A surface that mixes exposed arginines with small hydrophobic patches poses two chemical problems at once: a binder must compensate charged groups for the water they lose, and it must fit the nonpolar side chains between them. The site studied here lay largely on the strands of UPF0235 protein EPO00_11490 from Chloroflexota, and the binder was a nanobody.

Target sequence: MSRPDDRARIPVRVTPRAGRDGIDGVVDGHLRVRVAVAPIDGAANAAVERLIGEALGIPPSSVATIRGARSRSKVIVIIGISPATITARWPGLVV

Starting nanobody: EVQLVESGGGLVQAGGSLRLFCAASGFGFSDYVMAWLRQAPGKRREWVALIDDEVYPNYAKSVKDRFTISRDNAKNTVSLQMNSLKPEDTAIYFCAKFSIGTSSDGDSWGQGTQVTVSS

Predicted starting complex, target first:
């Protein structure tokens, strides 16, 4: 599957204070992620990292928010996951 | 040539402190997100701390309030102050750079420095 040195990127658009956490798929080249939490420092990032980790079967500590920590538009790095894995899982992301 | 050279690792008693350093060269240092990753034997590599191009730090839950990342854009260095160390912090620690775009072509990390925390 993926190699330890692999990393992949996901451009994410967050909808905070949604009714339920979830991943809605790809819209306009971004992964749309709903989070139930308020848009406060760190809480939305932690929820996004957890949701993506769950979707990929990896721990949240392998998922990092590298850009947009206090923004609804984020760039996420996934450690140990190949770009091909991401493209196969969520086709249409802008990379 | 991109180089990321870690130093400062070693053996320390639980509750102790270490400071790791990363000397960076061969790229536009101030334009990158810098980070510390770690990997313990048999475990996935995980992020520990990162500090973005606007010098804003972020920490993994397991190290928050114990570790402090900083960068010196004039000297092209990144450091990680590690306080209140626990045996579960034992790992190889890697200095990493991440480009801020959607491509991973600009990402790399160094050879790592071993941190061993004994009980």
């Amino acid at each position: 599957m993926s190699r330890p040195d692999d990393r992949a990127r996901i451009p994410v658009r967050v909808t905070p204070r949604a009714g339920r956490d979830g991943i809605d798929g790809v819209v306009d080249g971004h992964l749309r992620v709903r989070v139930a939490v308020a848009p406060i420092d760190g809480a939305a990032n932690a929820a996004v990292e957890r949701l993506i980790g769950e979707a990929l079967g990896i721990p949240p500590s392998s998922v990092a928010t590298i850009r947009g920590a206090r923004s609804r538009s984020k760039v996420i790095v996934i450690i140990g996951i190949s770009p091909a894995t991401i493209t196969a899982r969520w086709p249409g992301l802008v990379v | 040539e991109v180089q990321l050279v870690e130093s400062g690792g070693g053996l320390v008693q639980a509750g102790g402190s270490l400071r790791l350093f990363c000397a960076a060269s061969g790229f536009g240092f101030s334009d990158y997100v810098m980070a510390w990753l770690r990997q313990a034997p048999g475990k996935r590599r995980e992020w520990v701390a990162l500090i973005d191009d606007e010098v804003y730090p972020n920490y993994a839950k397991s190290v928050k309030d114990r570790f402090t990342i900083s960068r010196d854009n004039a000297k092209n260095t990144v450091s990680l102050q590690m306080n209140s160390l626990k045996p579960e912090d034992t790992a190889i620690y890697f200095c990493a750079k991440f480009s801020i775009g959607t491509s991973s072509d600009g990402d790399s990390w160094g050879q790592g420095t071993q941190v061993t925390v004994s009980s």

All structures and outcomes were predictions, with no measured affinities behind them. Each mutant was made from, and compared with, the best design so far, called the template. Residues belong to the nanobody unless identified as the target's.

## Mutant 1: position 107

Leucine in place of Asp107, in CDR3, underperformed in silico. The aspartate had formed salt bridges with target Arg7 and Arg9, whereas leucine merely rested against the former. Ser99 also lost its hydrogen bonding to target Arg9. Removing the negative charge probably left these arginines poorly compensated.

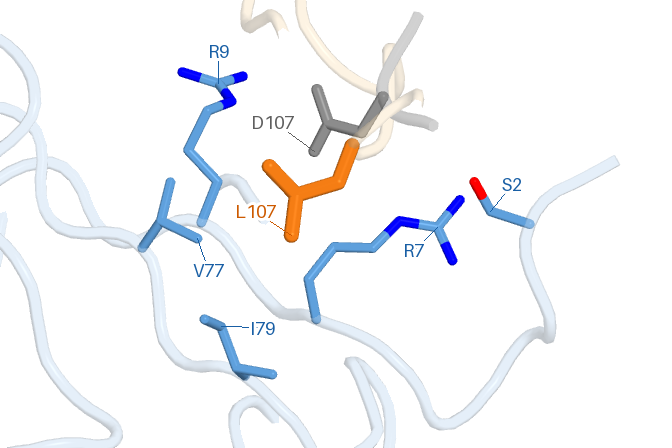
Leucine (orange) in place of Asp107 (gray), with target residues including Arg7 and Arg9 in blue. These views use one predicted model apiece and draw its polar contacts as dashes; the text goes by what most predictions agree on, which may be fewer bonds.

## Mutant 2: positions 103 and 107

Aspartate in place of Ser103, with tryptophan in place of Asp107, came out behind in the prediction. Both original residues had engaged target Arg9. The mutant could not be placed reliably on the target, so its contacts remained unknown.

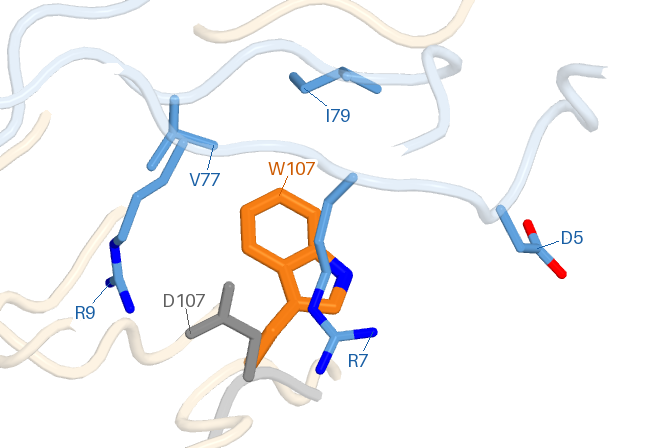
Tryptophan in place of Asp107, near target Asp5, Arg7 and Arg9.

## Mutant 3: position 107

Glutamate in place of Asp107 was expected to reduce affinity. The salt bridges survived, but the backbone hydrogen bond to target Arg7 did not. Charge alone thus seemed insufficient, and the shorter aspartate may have fitted better.

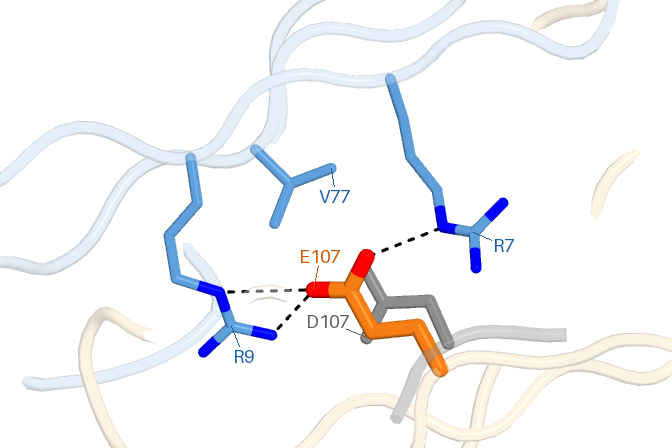
Glutamate in place of Asp107, with target Arg7, Arg9 and Val77.

## Mutant 4: position 104

Asparagine in place of Ser104, in CDR3, outperformed the starting design in silico and became the template. Serine had simply lain against target Arg7. Asparagine added hydrogen bonds with that residue, including its backbone, and with target Arg9, although Asp107 lost its backbone bond. An amide can both donate and accept hydrogen bonds, which plausibly suited this polar strand. Elsewhere, Val33 gained contact with target Ile66.

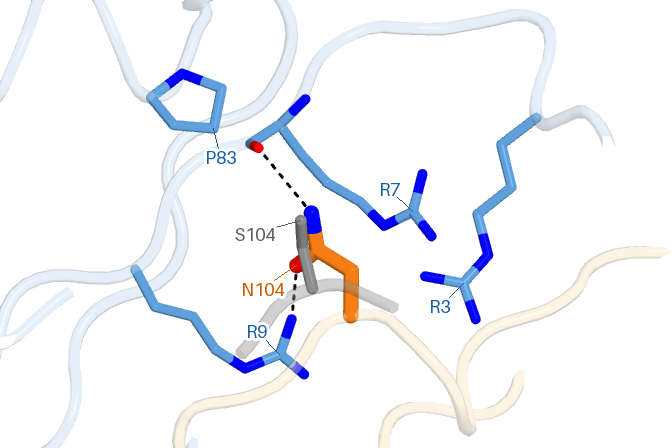
Asparagine in place of Ser104, beside target Arg7 and Arg9.

## Mutant 5: position 102

Leucine in place of Thr102 was expected to enhance affinity and was carried forward. In the template, this CDR3 threonine had only grazed target Arg9. Leucine reached target Pro11, Val75 and Val94, and burial of this hydrophobic patch likely explained the gain.

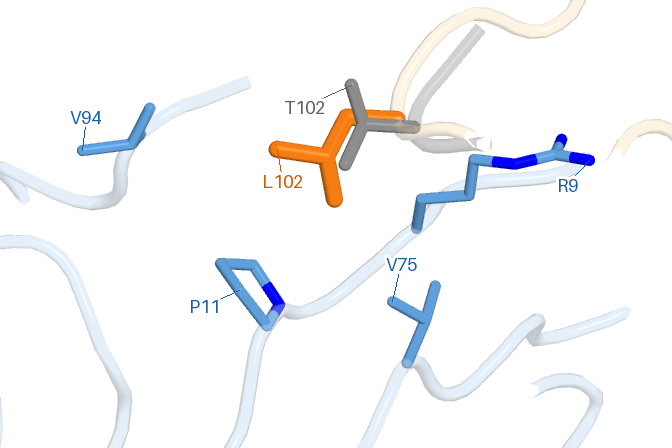
Leucine in place of Thr102, with target Pro11, Val75 and Val94.

## Mutant 6: position 99

Asparagine in place of Ser99 left the prediction essentially unchanged, and the template stood. This CDR3 position kept its backbone hydrogen bond to target Arg9 but lost the side-chain one, suggesting that the serine hydroxyl contributed little.

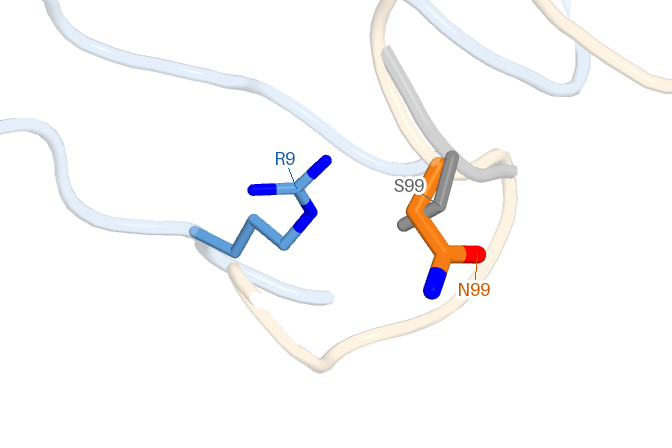
Asparagine in place of Ser99, beside target Arg9.

## Mutant 7: positions 33 and 102

With methionine in place of Val33 and glutamine in place of Leu102, the design fell far behind in the prediction. Methionine preserved the CDR1 contact with target Ile66, while glutamine largely gave up the hydrophobic patch, only brushing target Arg9 and Val94. That loss was a plausible cause, but neither mutation was tested alone.

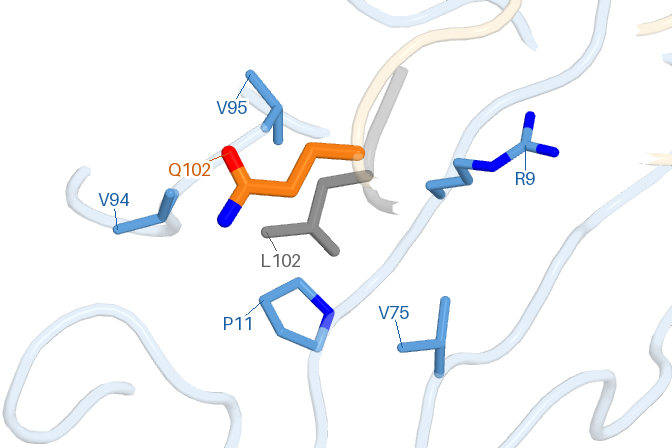
Glutamine in place of Leu102, with target Pro11, Val75 and Val94.

## Mutant 8: positions 56 and 107

Arginine in place of Tyr56, together with glutamate in place of Asp107, underperformed severely in silico. The CDR2 tyrosine had leaned on target Ala69 and Arg70; arginine found no lasting contact, perhaps through charge repulsion. Glutamate kept the salt bridges but had been unfavorable alone, so both mutations may have contributed.

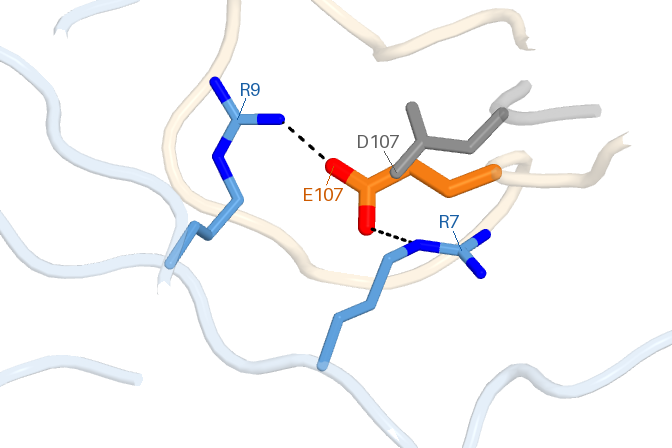
Glutamate in place of Asp107, beside target Arg7 and Arg9.

## Mutant 9: positions 55 and 58

Glycine in place of Val55 and serine in place of Asn58 came out ahead in the prediction, and both CDR2 mutations entered the template. Position 55 had no stable target contact before or after, and serine dropped the asparagine's marginal contact with target Asn45 and Glu49. The contacts did not explain the gain.

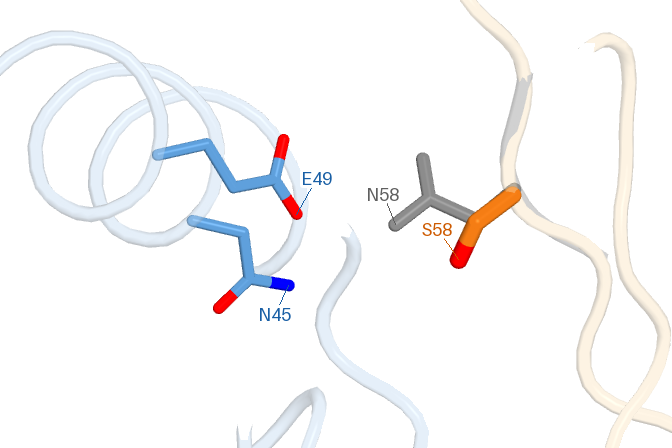
Serine in place of Asn58, with target Asn45 and Glu49.

## Mutant 10: positions 101 and 104

Tryptophan in place of Gly101, combined with glutamine in place of Asn104, was expected to reduce affinity. Position 101 kept its backbone hydrogen bond to target Arg9. Glutamine still lay against target Arg7 and Arg9 but lacked the asparagine's side-chain hydrogen bonds. Its extra length may have misplaced the amide, though the tryptophan's bulk could also have mattered.

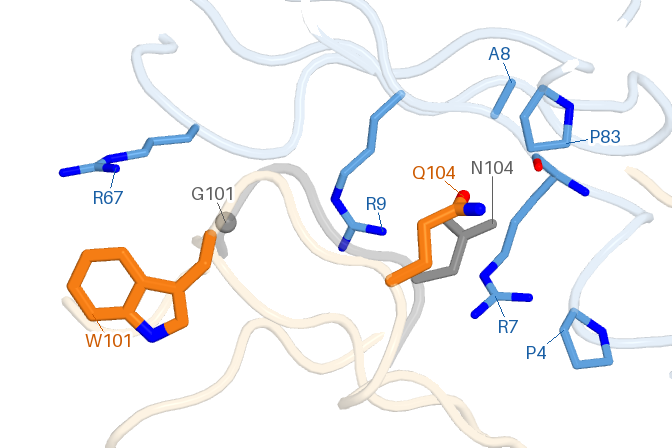
Glutamine in place of Asn104 and tryptophan in place of Gly101, with target Arg7, Arg9 and Arg67.

## Mutant 11: position 56

Aspartate in place of Tyr56 performed about as well as the template in silico and was not adopted. Packing against target Ala69 and Arg70 gave way to a salt bridge with that arginine, while Glu54 lost its own bridge to it. The changes apparently cancelled out.

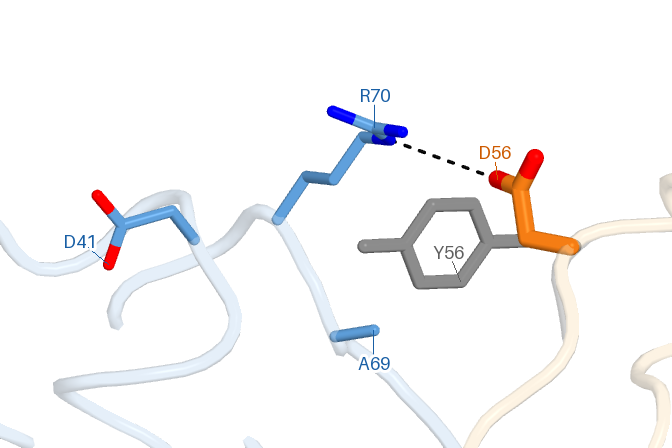
Aspartate in place of Tyr56, near target Ala69 and Arg70.

## Mutant 12: position 104

Tryptophan in place of Asn104 came out behind in the prediction. The ring settled against target Ser2, Arg3 and Pro4, abandoning the hydrogen bonds to target Arg7 and Arg9. Phe98 and Leu102 also lost hydrophobic contacts, suggesting that the large side chain disturbed CDR3.

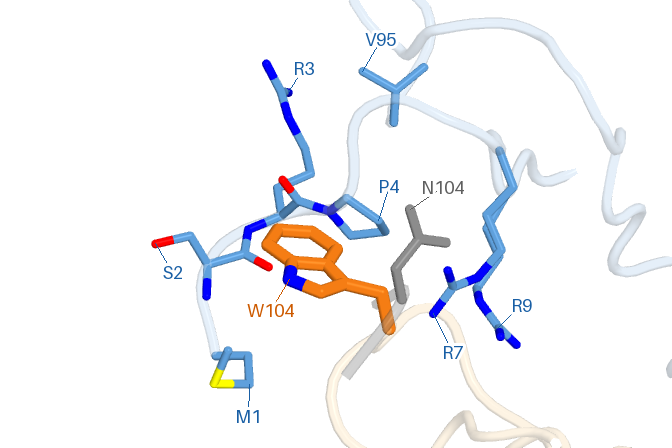
Tryptophan in place of Asn104, with target Ser2, Arg3, Pro4 and Arg7.

## Mutant 13: positions 99 and 100

Tyrosine in place of Ser99 plus tryptophan in place of Ile100 was expected to reduce affinity sharply. Tyrosine kept only the backbone hydrogen bond to target Arg9, and tryptophan, like isoleucine, lay against target Arg67. These modest contact changes did not account for so large a drop.

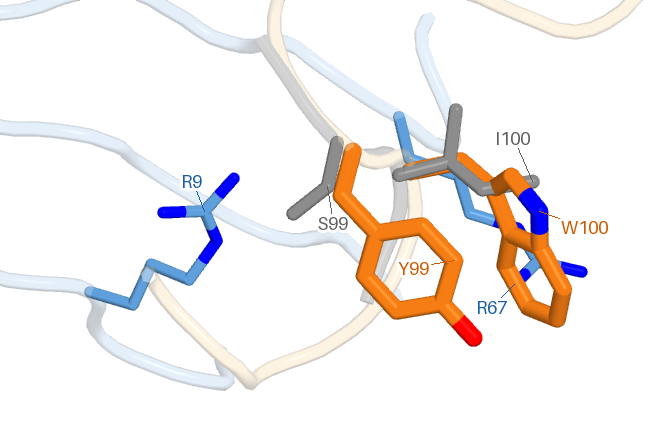
Tryptophan in place of Ile100 and tyrosine in place of Ser99, with target Arg9 and Arg67.

## Mutant 14: position 100

Threonine in place of Ile100 made little difference to the prediction, so isoleucine stayed. Both side chains touched target Arg67, a contact that apparently tolerated a smaller, more polar partner.

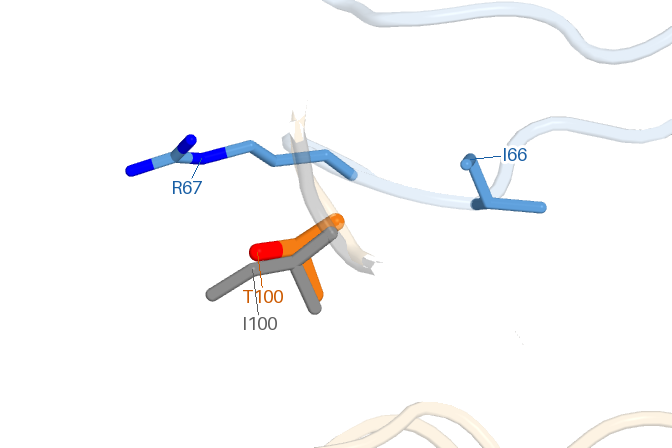
Threonine in place of Ile100, beside target Ile66 and Arg67.

## Mutant 15: position 100

On its own, tryptophan in place of Ile100 underperformed by a wide margin in silico. It kept the contact with target Arg67 and even added a backbone hydrogen bond. However, Val33 parted from target Ile66, and framework Arg45 came near the like-charged target Arg3. The bulky ring may have shifted how the nanobody sat, and could have sufficed for the drop in mutant 13.

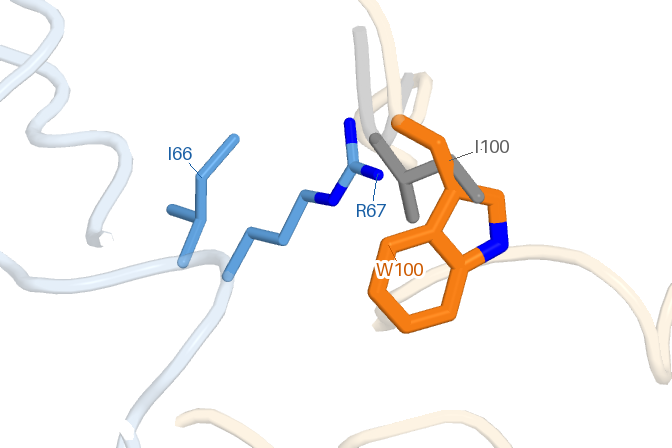
Tryptophan in place of Ile100, beside target Ile66 and Arg67.

## Mutant 16: positions 100 and 101

Aspartate in place of Ile100 and serine in place of Gly101 came out far behind in the prediction. Aspartate touched target Arg67 without forming a salt bridge, and serine kept the backbone bond to target Arg9. Contacts of Val33, Trp47 and Phe98 shifted. An unpaired charge or the loss of glycine's flexibility could have been responsible.

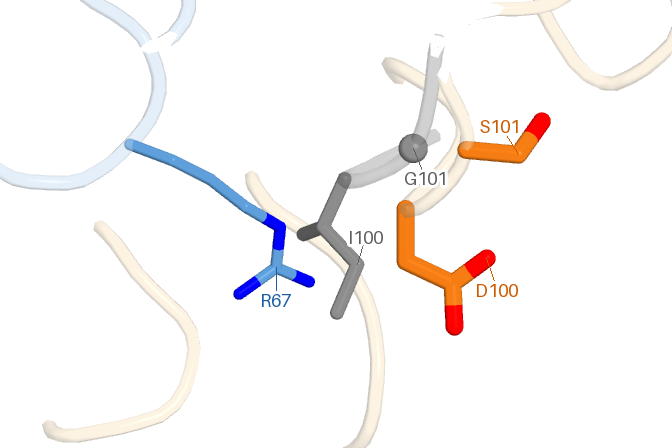
Aspartate in place of Ile100 and serine in place of Gly101, with target Arg67.

## Mutant 17: positions 100 and 104

Proline in place of Ile100, with serine in place of Asn104, finished roughly level in silico and was not kept. Proline only skimmed target Ile66, Arg67 and Val75, and serine retained just the backbone bond to target Arg7. Given the earlier benefit of asparagine, the contacts left this tie unexplained.

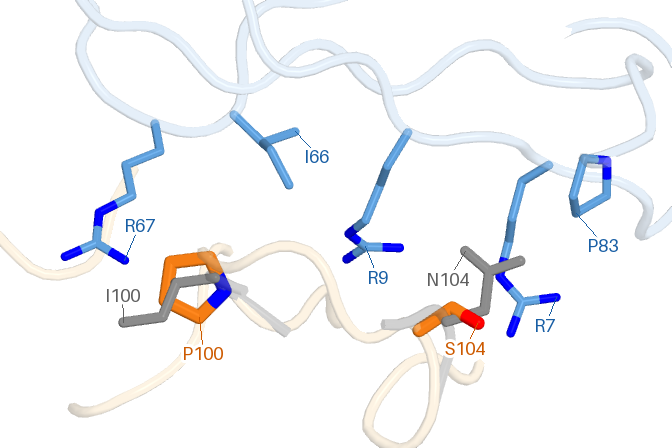
Serine in place of Asn104 and proline in place of Ile100, with target Arg7, Arg9 and Arg67.

## Mutant 18: position 98

Tyrosine in place of Phe98 was expected to reduce affinity. The CDR3 phenylalanine had packed against target Val77, whereas tyrosine made only glancing contacts. Its hydroxyl was probably hard to accommodate against this nonpolar surface.

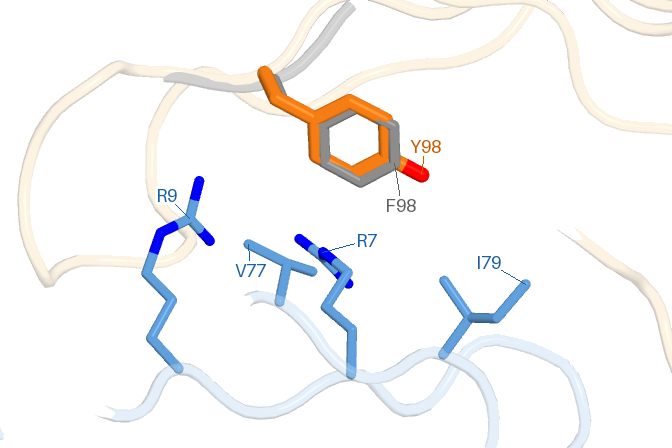
Tyrosine in place of Phe98, with target Arg7, Arg9, Val77 and Ile79.

## Mutant 19: position 100

With leucine in place of Ile100, predicted affinity was about the same, and the template was retained. Leucine preserved the contact with target Arg67, so the branching pattern seemed unimportant.

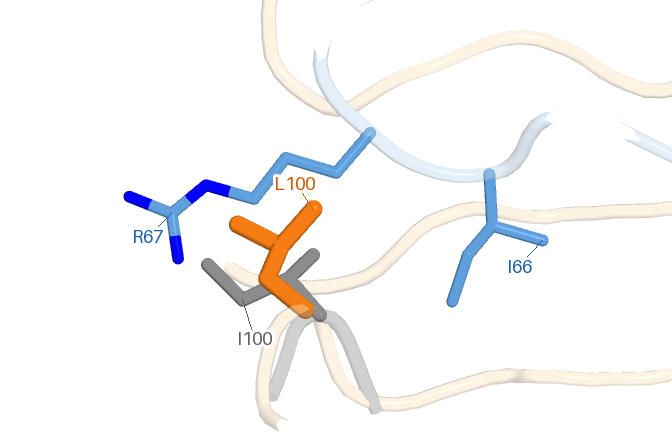
Leucine in place of Ile100, beside target Ile66 and Arg67.

## The resulting design

Mutant 9 was the best design overall, combining Gly55, Ser58, Leu102 and Asn104. It came out far ahead of the starting nanobody in the prediction, with a confidently modelled interface.

Final sequence: EVQLVESGGGLVQAGGSLRLFCAASGFGFSDYVMAWLRQAPGKRREWVALIDDEGYPSYAKSVKDRFTISRDNAKNTVSLQMNSLKPEDTAIYFCAKFSIGLSNDGDSWGQGTQVTVSS

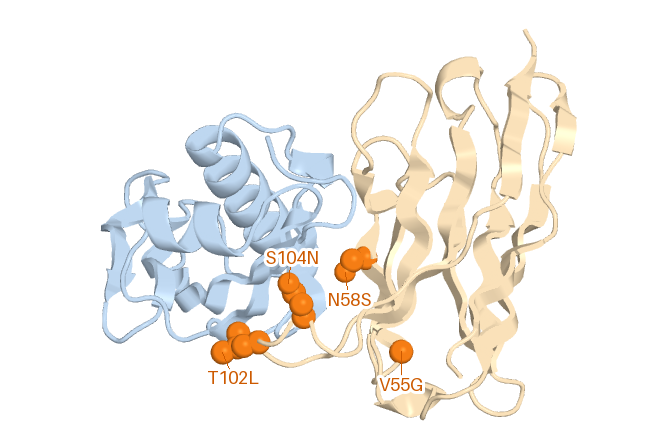
The final complex, with the target in pale blue, the nanobody in pale orange and the mutated side chains as orange spheres.

## What the target wants from a binder

The predictions favored a CDR3 that met target Arg7 and Arg9 with short polar side chains, aspartate at 107 and preferably asparagine at 104, supported by backbone hydrogen bonds from positions 99, 101 and 103. They also favored nonpolar partners for the hydrophobic patches: Leu102 for target Pro11, Val75 and Val94, and Phe98 for target Val77. Framework residues Arg44 to Trp47 and Trp109 carried much of the remaining interface but were never varied.

Position 100 accepted isoleucine, leucine or threonine, position 99 serine or asparagine, and position 56 tyrosine or aspartate. Gly55 and Ser58 were favored as a pair. The predictions argued against tryptophan at 100 or 104, tyrosine at 98, and a longer or uncharged side chain at 107. Glutamine at 102, arginine at 56, aspartate at 100 and replacements for Gly101 were also suspect, though tested only alongside other mutations.